Q: The target is a universal stress protein from Methanobacteriales: MFNTIMVPTDGSEYSQKAEDTALALAKKLDSTVVAVHIIDEKLIYPYEVLEEEGKSILHKVQEKGEEIGVKVDEILIVGSPTNDMAKITEKAGADLVVMSTHGKTGLERLIMGSVAESALKKIPVPVLLVKKG

The starting binder is a nanobody: EVQLVESGGRLVRTGGSLRLSCAASGLTDSFSWISWFRQAPGKEREVVADIRIGSGRTWHADFVKGRFTISRDNAKNTVYLQMNSLKPEDTAVYYCARQKSLRLDSYDHWGQGTQVTVSS

Which site are we looking at?

A: Target strand residues D73 to V78, mixing acidic and hydrophobic side chains, and nearby helices bearing E51, K55, K87, I88 and K91. All structures and binding outcomes here are computed predictions, not measurements. Numbering runs sequentially along each chain, without an antibody scheme.

Q: What does D50->F do in the binder's CDR2?

A: The model cannot place the starting design reliably, so D50's contacts are unknown. Trading its charge for an aromatic ring ranks worse, with no dependable structure to explain why.

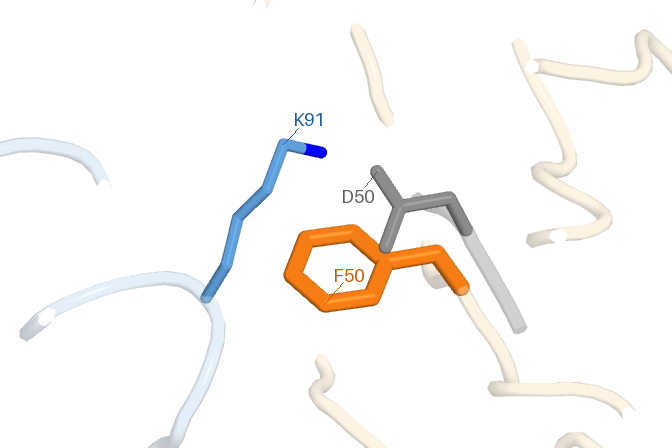
D50->F near target K91, with the old side chain gray, the new one orange and the target blue. Each close-up shows one of several predicted models, with close polar atoms joined by dashes; only those that persist from model to model count as bonds in the text.

Q: And L104->F, in CDR3?

A: L104 has no known partners either. The larger side chain ranks about the same and the placement stays uncertain, so the start remains the parent.

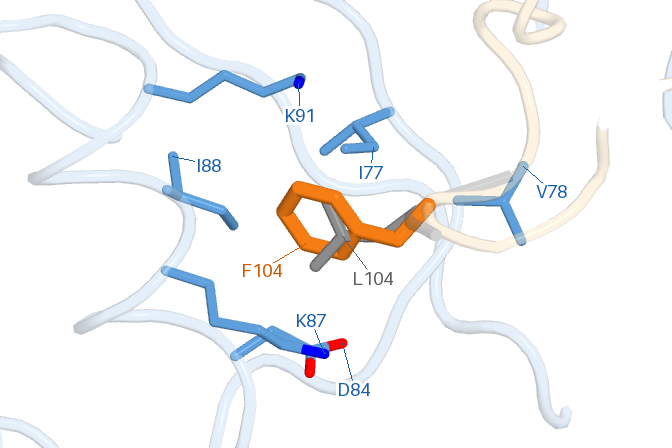
L104->F beside target I77, K87 and I88.

Q: What about R57->Q/D105->E?

A: These binder residues, in CDR2 and CDR3, also lack assigned contacts. The pair makes a poorer predicted binder, still unplaced, and their effects cannot be separated.

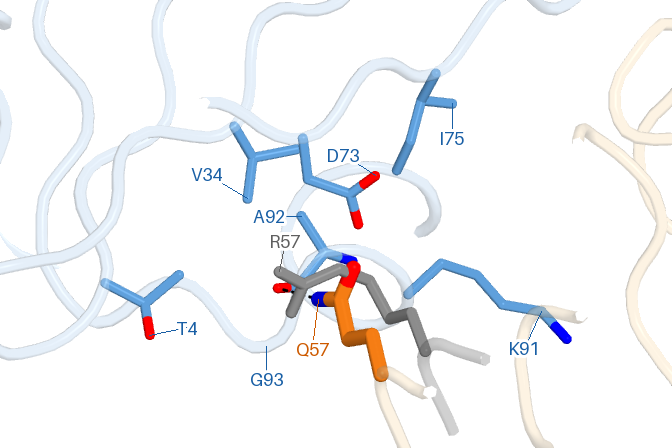
R57->Q near target V34, D73 and A92.

Q: Suppose R57->E reverses that charge?

A: From the same unplaced parent, it ranks worse. The positive charge may be useful, but no contacts establish that.

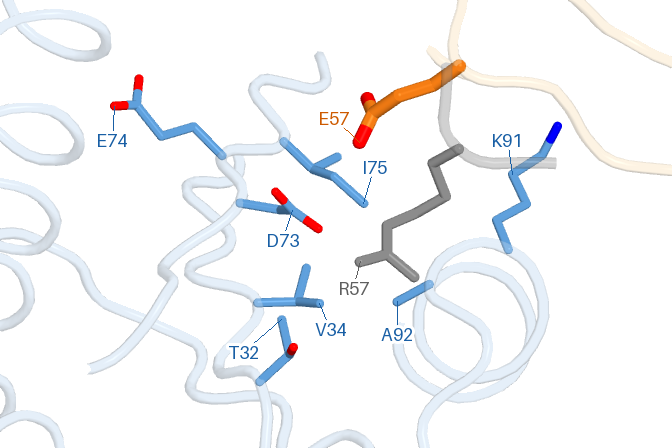
R57->E near target V34, D73 and E74.

Q: How does D105->N fare?

A: This swaps an acid of unknown role for a neutral amide. The design is less likely to bind, by the model, and offers no trustworthy pose to interpret.

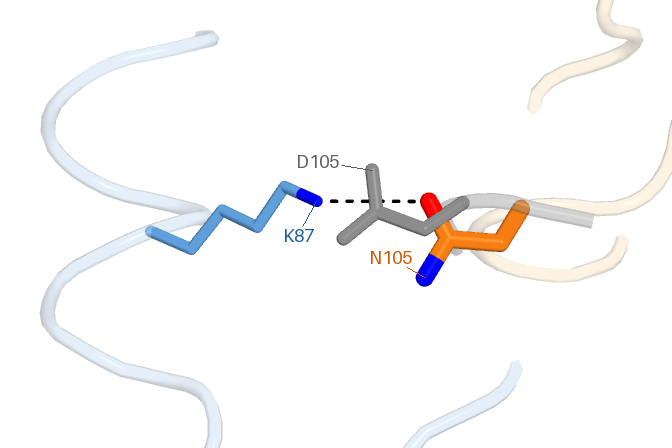
D105->N beside target K87.

Q: What happens with F31->Y, in CDR1?

A: F31 has no established contacts. Adding a hydroxyl ranks better, and this becomes the parent. The binder now has a defined position, with Y31 lying against target K55 and L76 and hydrogen-bonding to E74. That bond probably helps fix the ring in place.

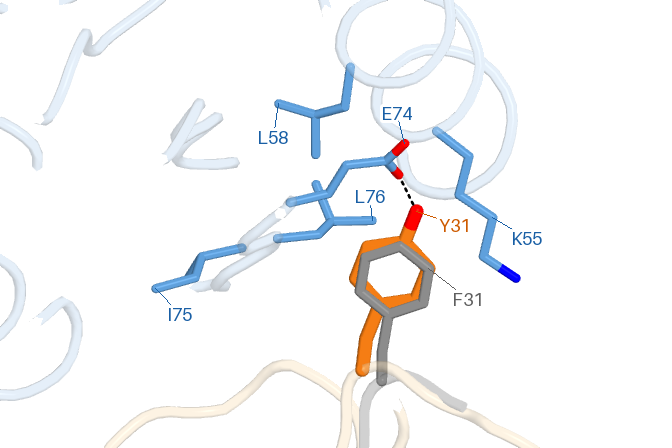
F31->Y among target K55, E74 and L76.

Q: And L102->K, in CDR3?

A: L102 touches target E51, L76 and V78, and its backbone hydrogen-bonds to that of V78. Lysine ranks far worse, and the defined pose disappears. This parent may depend on leucine's hydrophobic contact to stay seated.

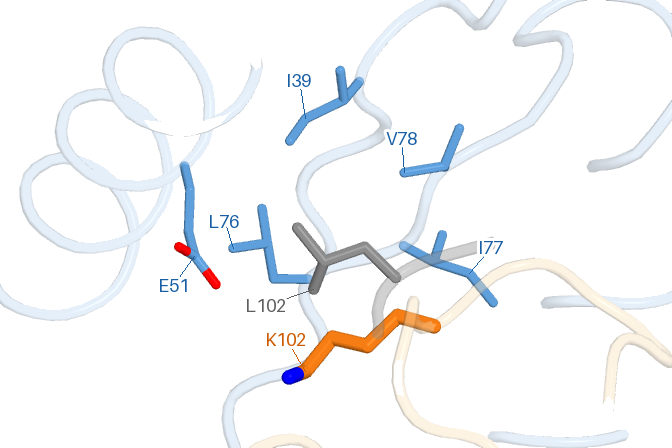
L102->K near target E51, L76 and V78.

Q: What about R52->Y/L102->K?

A: R52, in CDR2, hydrogen-bonds to the target's E74 backbone, and L102 sits as just described. The pair is a far better predicted binder and becomes the parent. Y52 rests on target I75 and bonds to the L76 backbone. K102 keeps the V78 backbone bond and adds a salt bridge to E51. Binder W33, S55 and R57 gain contact with target I75, D73 and V34 respectively, though R57 stops leaning on A92.

Since K102 alone ranks far worse, Y52 makes the difference, perhaps by seating the binder so that lysine can reach its partner. Whether Y52 needs K102 is untested.

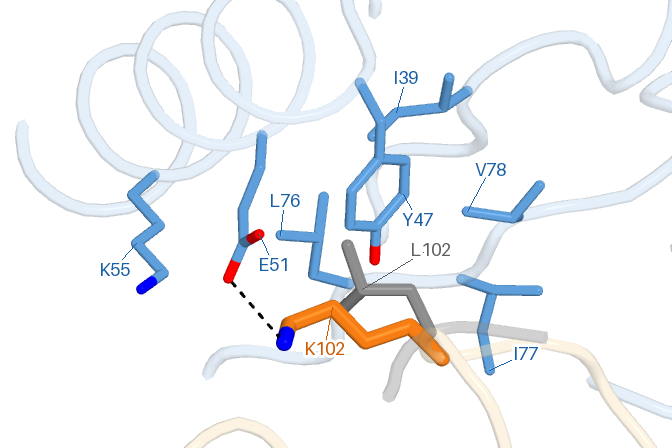
L102->K, from the paired edit, near target E51, L76 and V78.

Q: How does Y52->D/L104->H compare?

A: Y52 holds the strand at I75 and L76, while L104 nestles among target I77, D84, K87, I88 and K91. The result ranks far worse and cannot be placed reliably. Both edits reduce hydrophobic surface, so either could be responsible.

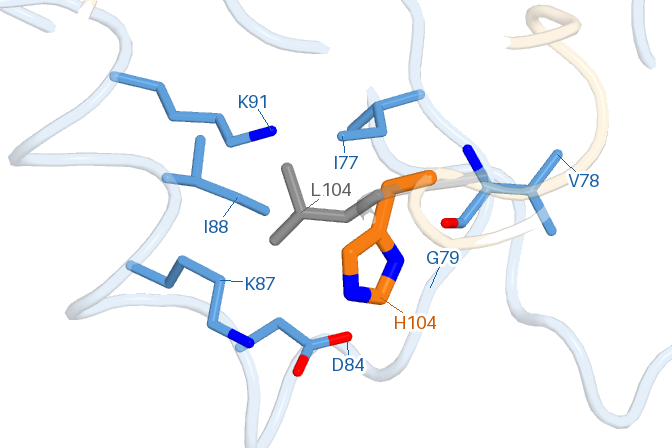
L104->H among target I77, D84, I88 and K91.

Q: What does R103->Y do in CDR3?

A: R103 forms a salt bridge with target E41 and touches V78. Tyrosine gives a far poorer predicted binder. It touches both residues but cannot pair charges, and neighbouring K102 loses its bridge to target E51. Losing both bridges plausibly explains the drop.

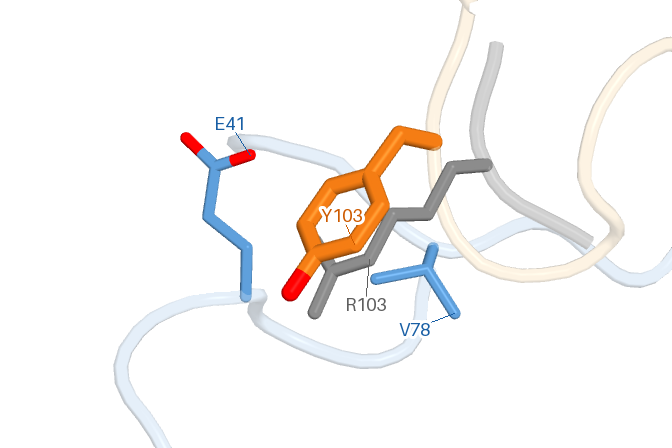
R103->Y beside target E41 and V78.

Q: And L104->Y?

A: Leucine sits between target I77 and the helix carrying I88. The edit ranks far worse. Y104 lies against E41 and V78 instead, while binder W33, R57 and K102 each lose contact with a partner. The large, polar-tipped ring apparently does not fit, shifting the binder.

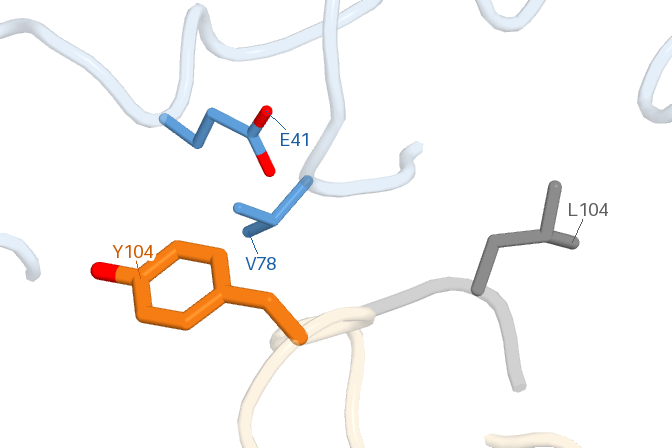
L104->Y near target E41 and V78, with the old binder laid onto the new pose.

Q: What about W33->E, in CDR1?

A: W33 lies against target I75 and K91. With glutamate, the model finds binding far less likely. E33 gains a salt bridge to K91, but the I75 contact goes, as does binder Y52's bond to the strand. A charge pair seems a poor substitute for the broad ring.

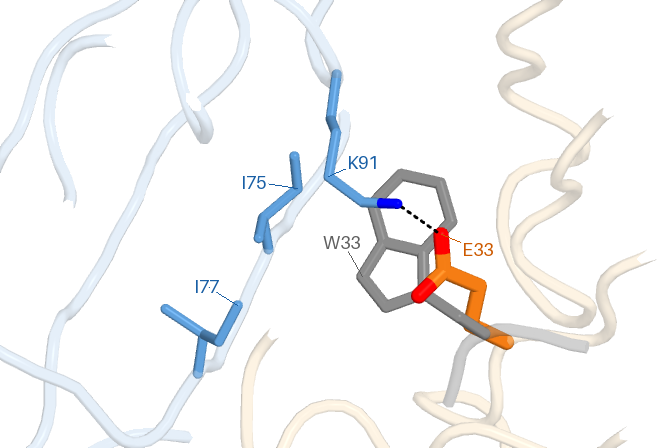
W33->E near target I75, I77 and K91.

Q: How does S55->N fare in CDR2?

A: S55 touches target D73. Asparagine ranks better and is carried forward. It keeps that contact and hydrogen-bonds to the E74 backbone, while binder D105 settles against target K87. The longer amide probably reaches a backbone group that serine cannot.

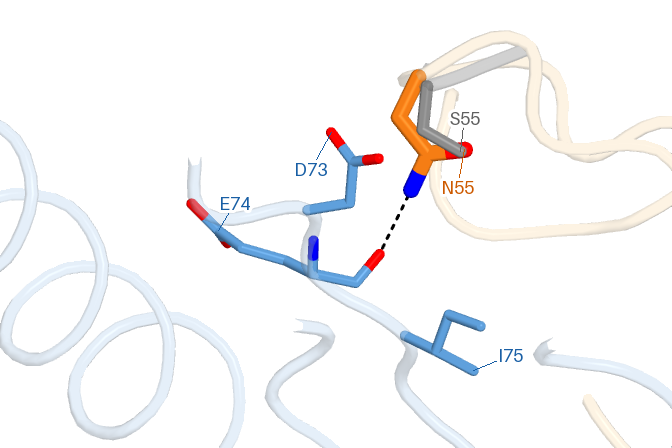
S55->N beside target D73, E74 and I75.

Q: What does L104->F do on this parent?

A: L104 still contacts target I77, D84, K87, I88 and K91. This time phenylalanine ranks worse. It keeps all but K91 and adds a backbone bond to V78, and binder R103 pairs with target D84. However, Y31 loses its bond to target E74, K102 loses E51, and R57 nears the like-charged target K71. The extra bulk may disturb an arrangement that the unplaced start does not have to lose.

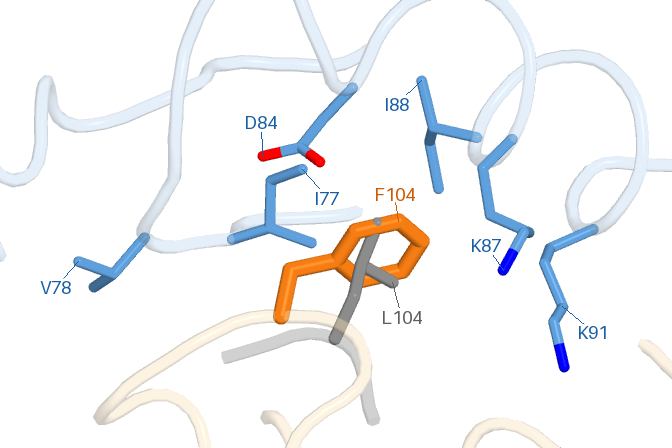
L104->F among target I77, V78, D84 and I88.

Q: And W33->L/N55->R?

A: W33 now touches target I75, I77 and K91, while N55 meets D73 and the E74 backbone. The pair ranks far worse. L33 makes no lasting contact, and R55 touches Q62 and D73 and forms a salt bridge with E74. Binder Y52 loses its backbone bond, W59 leaves target E90, and L104 leaves K91. The interface seems to loosen, but this round cannot divide the blame.

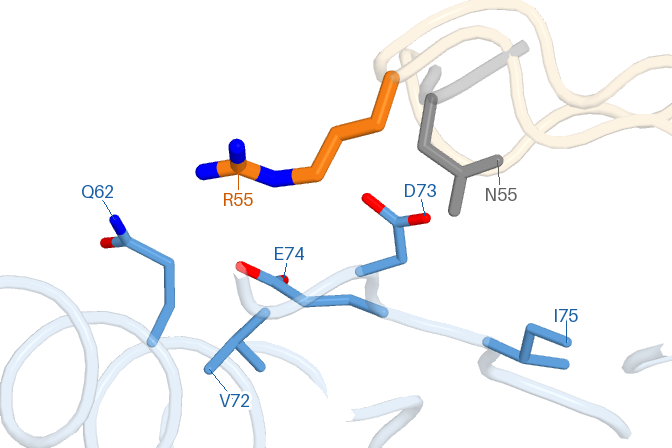
N55->R, from the paired edit, near target Q62, D73 and E74.

Q: What about N55->R alone?

A: N55 starts with the same D73 contact and E74 backbone bond. Arginine alone also makes a far poorer predicted binder. It touches D73 without the bond, while binder W33 loses I75 and I77, and R57 no longer rests on D73. Despite the acids nearby, arginine is probably too long here.

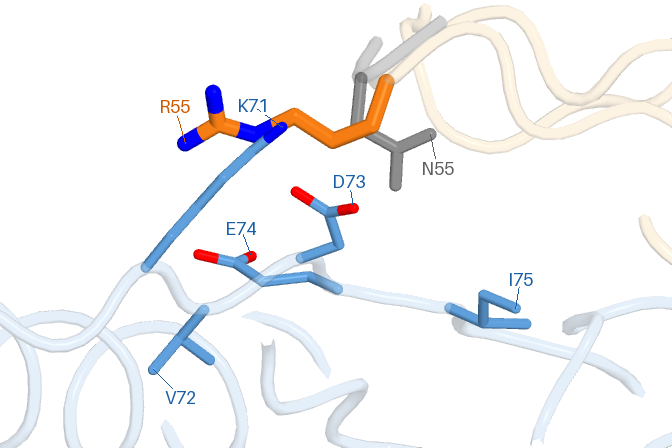
N55->R near target K71, D73 and E74.

Q: Which design comes out best?

A: The one carrying F31->Y/R52->Y/S55->N/L102->K, which ranks far better than the start and has a confidently predicted interface: EVQLVESGGRLVRTGGSLRLSCAASGLTDSYSWISWFRQAPGKEREVVADIYIGNGRTWHADFVKGRFTISRDNAKNTVYLQMNSLKPEDTAVYYCARQKSKRLDSYDHWGQGTQVTVSS

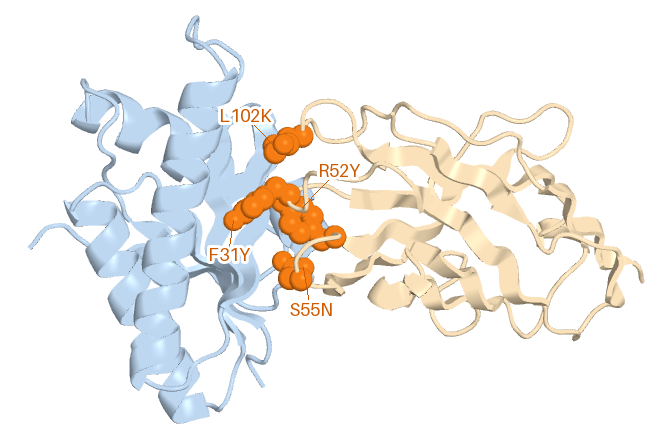
The final complex, with the target pale blue, the binder pale orange and the changed side chains as orange spheres.

Q: So what does this target want from a binder?

A: The predictions favor hydrogen bonds along the target strand's backbone: a compact amide at binder position 55 for E74, tyrosine at 52 for L76, and the main chain of 102 for V78. They also favor aromatic cover from Y31, W33 and Y52 over target I75 to I77, with Y31's hydroxyl reaching E74, and leucine at 104 between I77 and I88.

Modelled salt bridges surround this core, joining binder D29, D50, R57, K102 and D105 to target K55, K91, D73, E51 and K87 respectively. Lysine at 102 is favored only alongside Y52, and arginine is preferred to tyrosine at 103.

The predictions argue against rings at 104, giving up tryptophan at 33, and arginine at 55. In these rounds, a new salt bridge does not make up for lost packing and hydrogen bonds along the strand.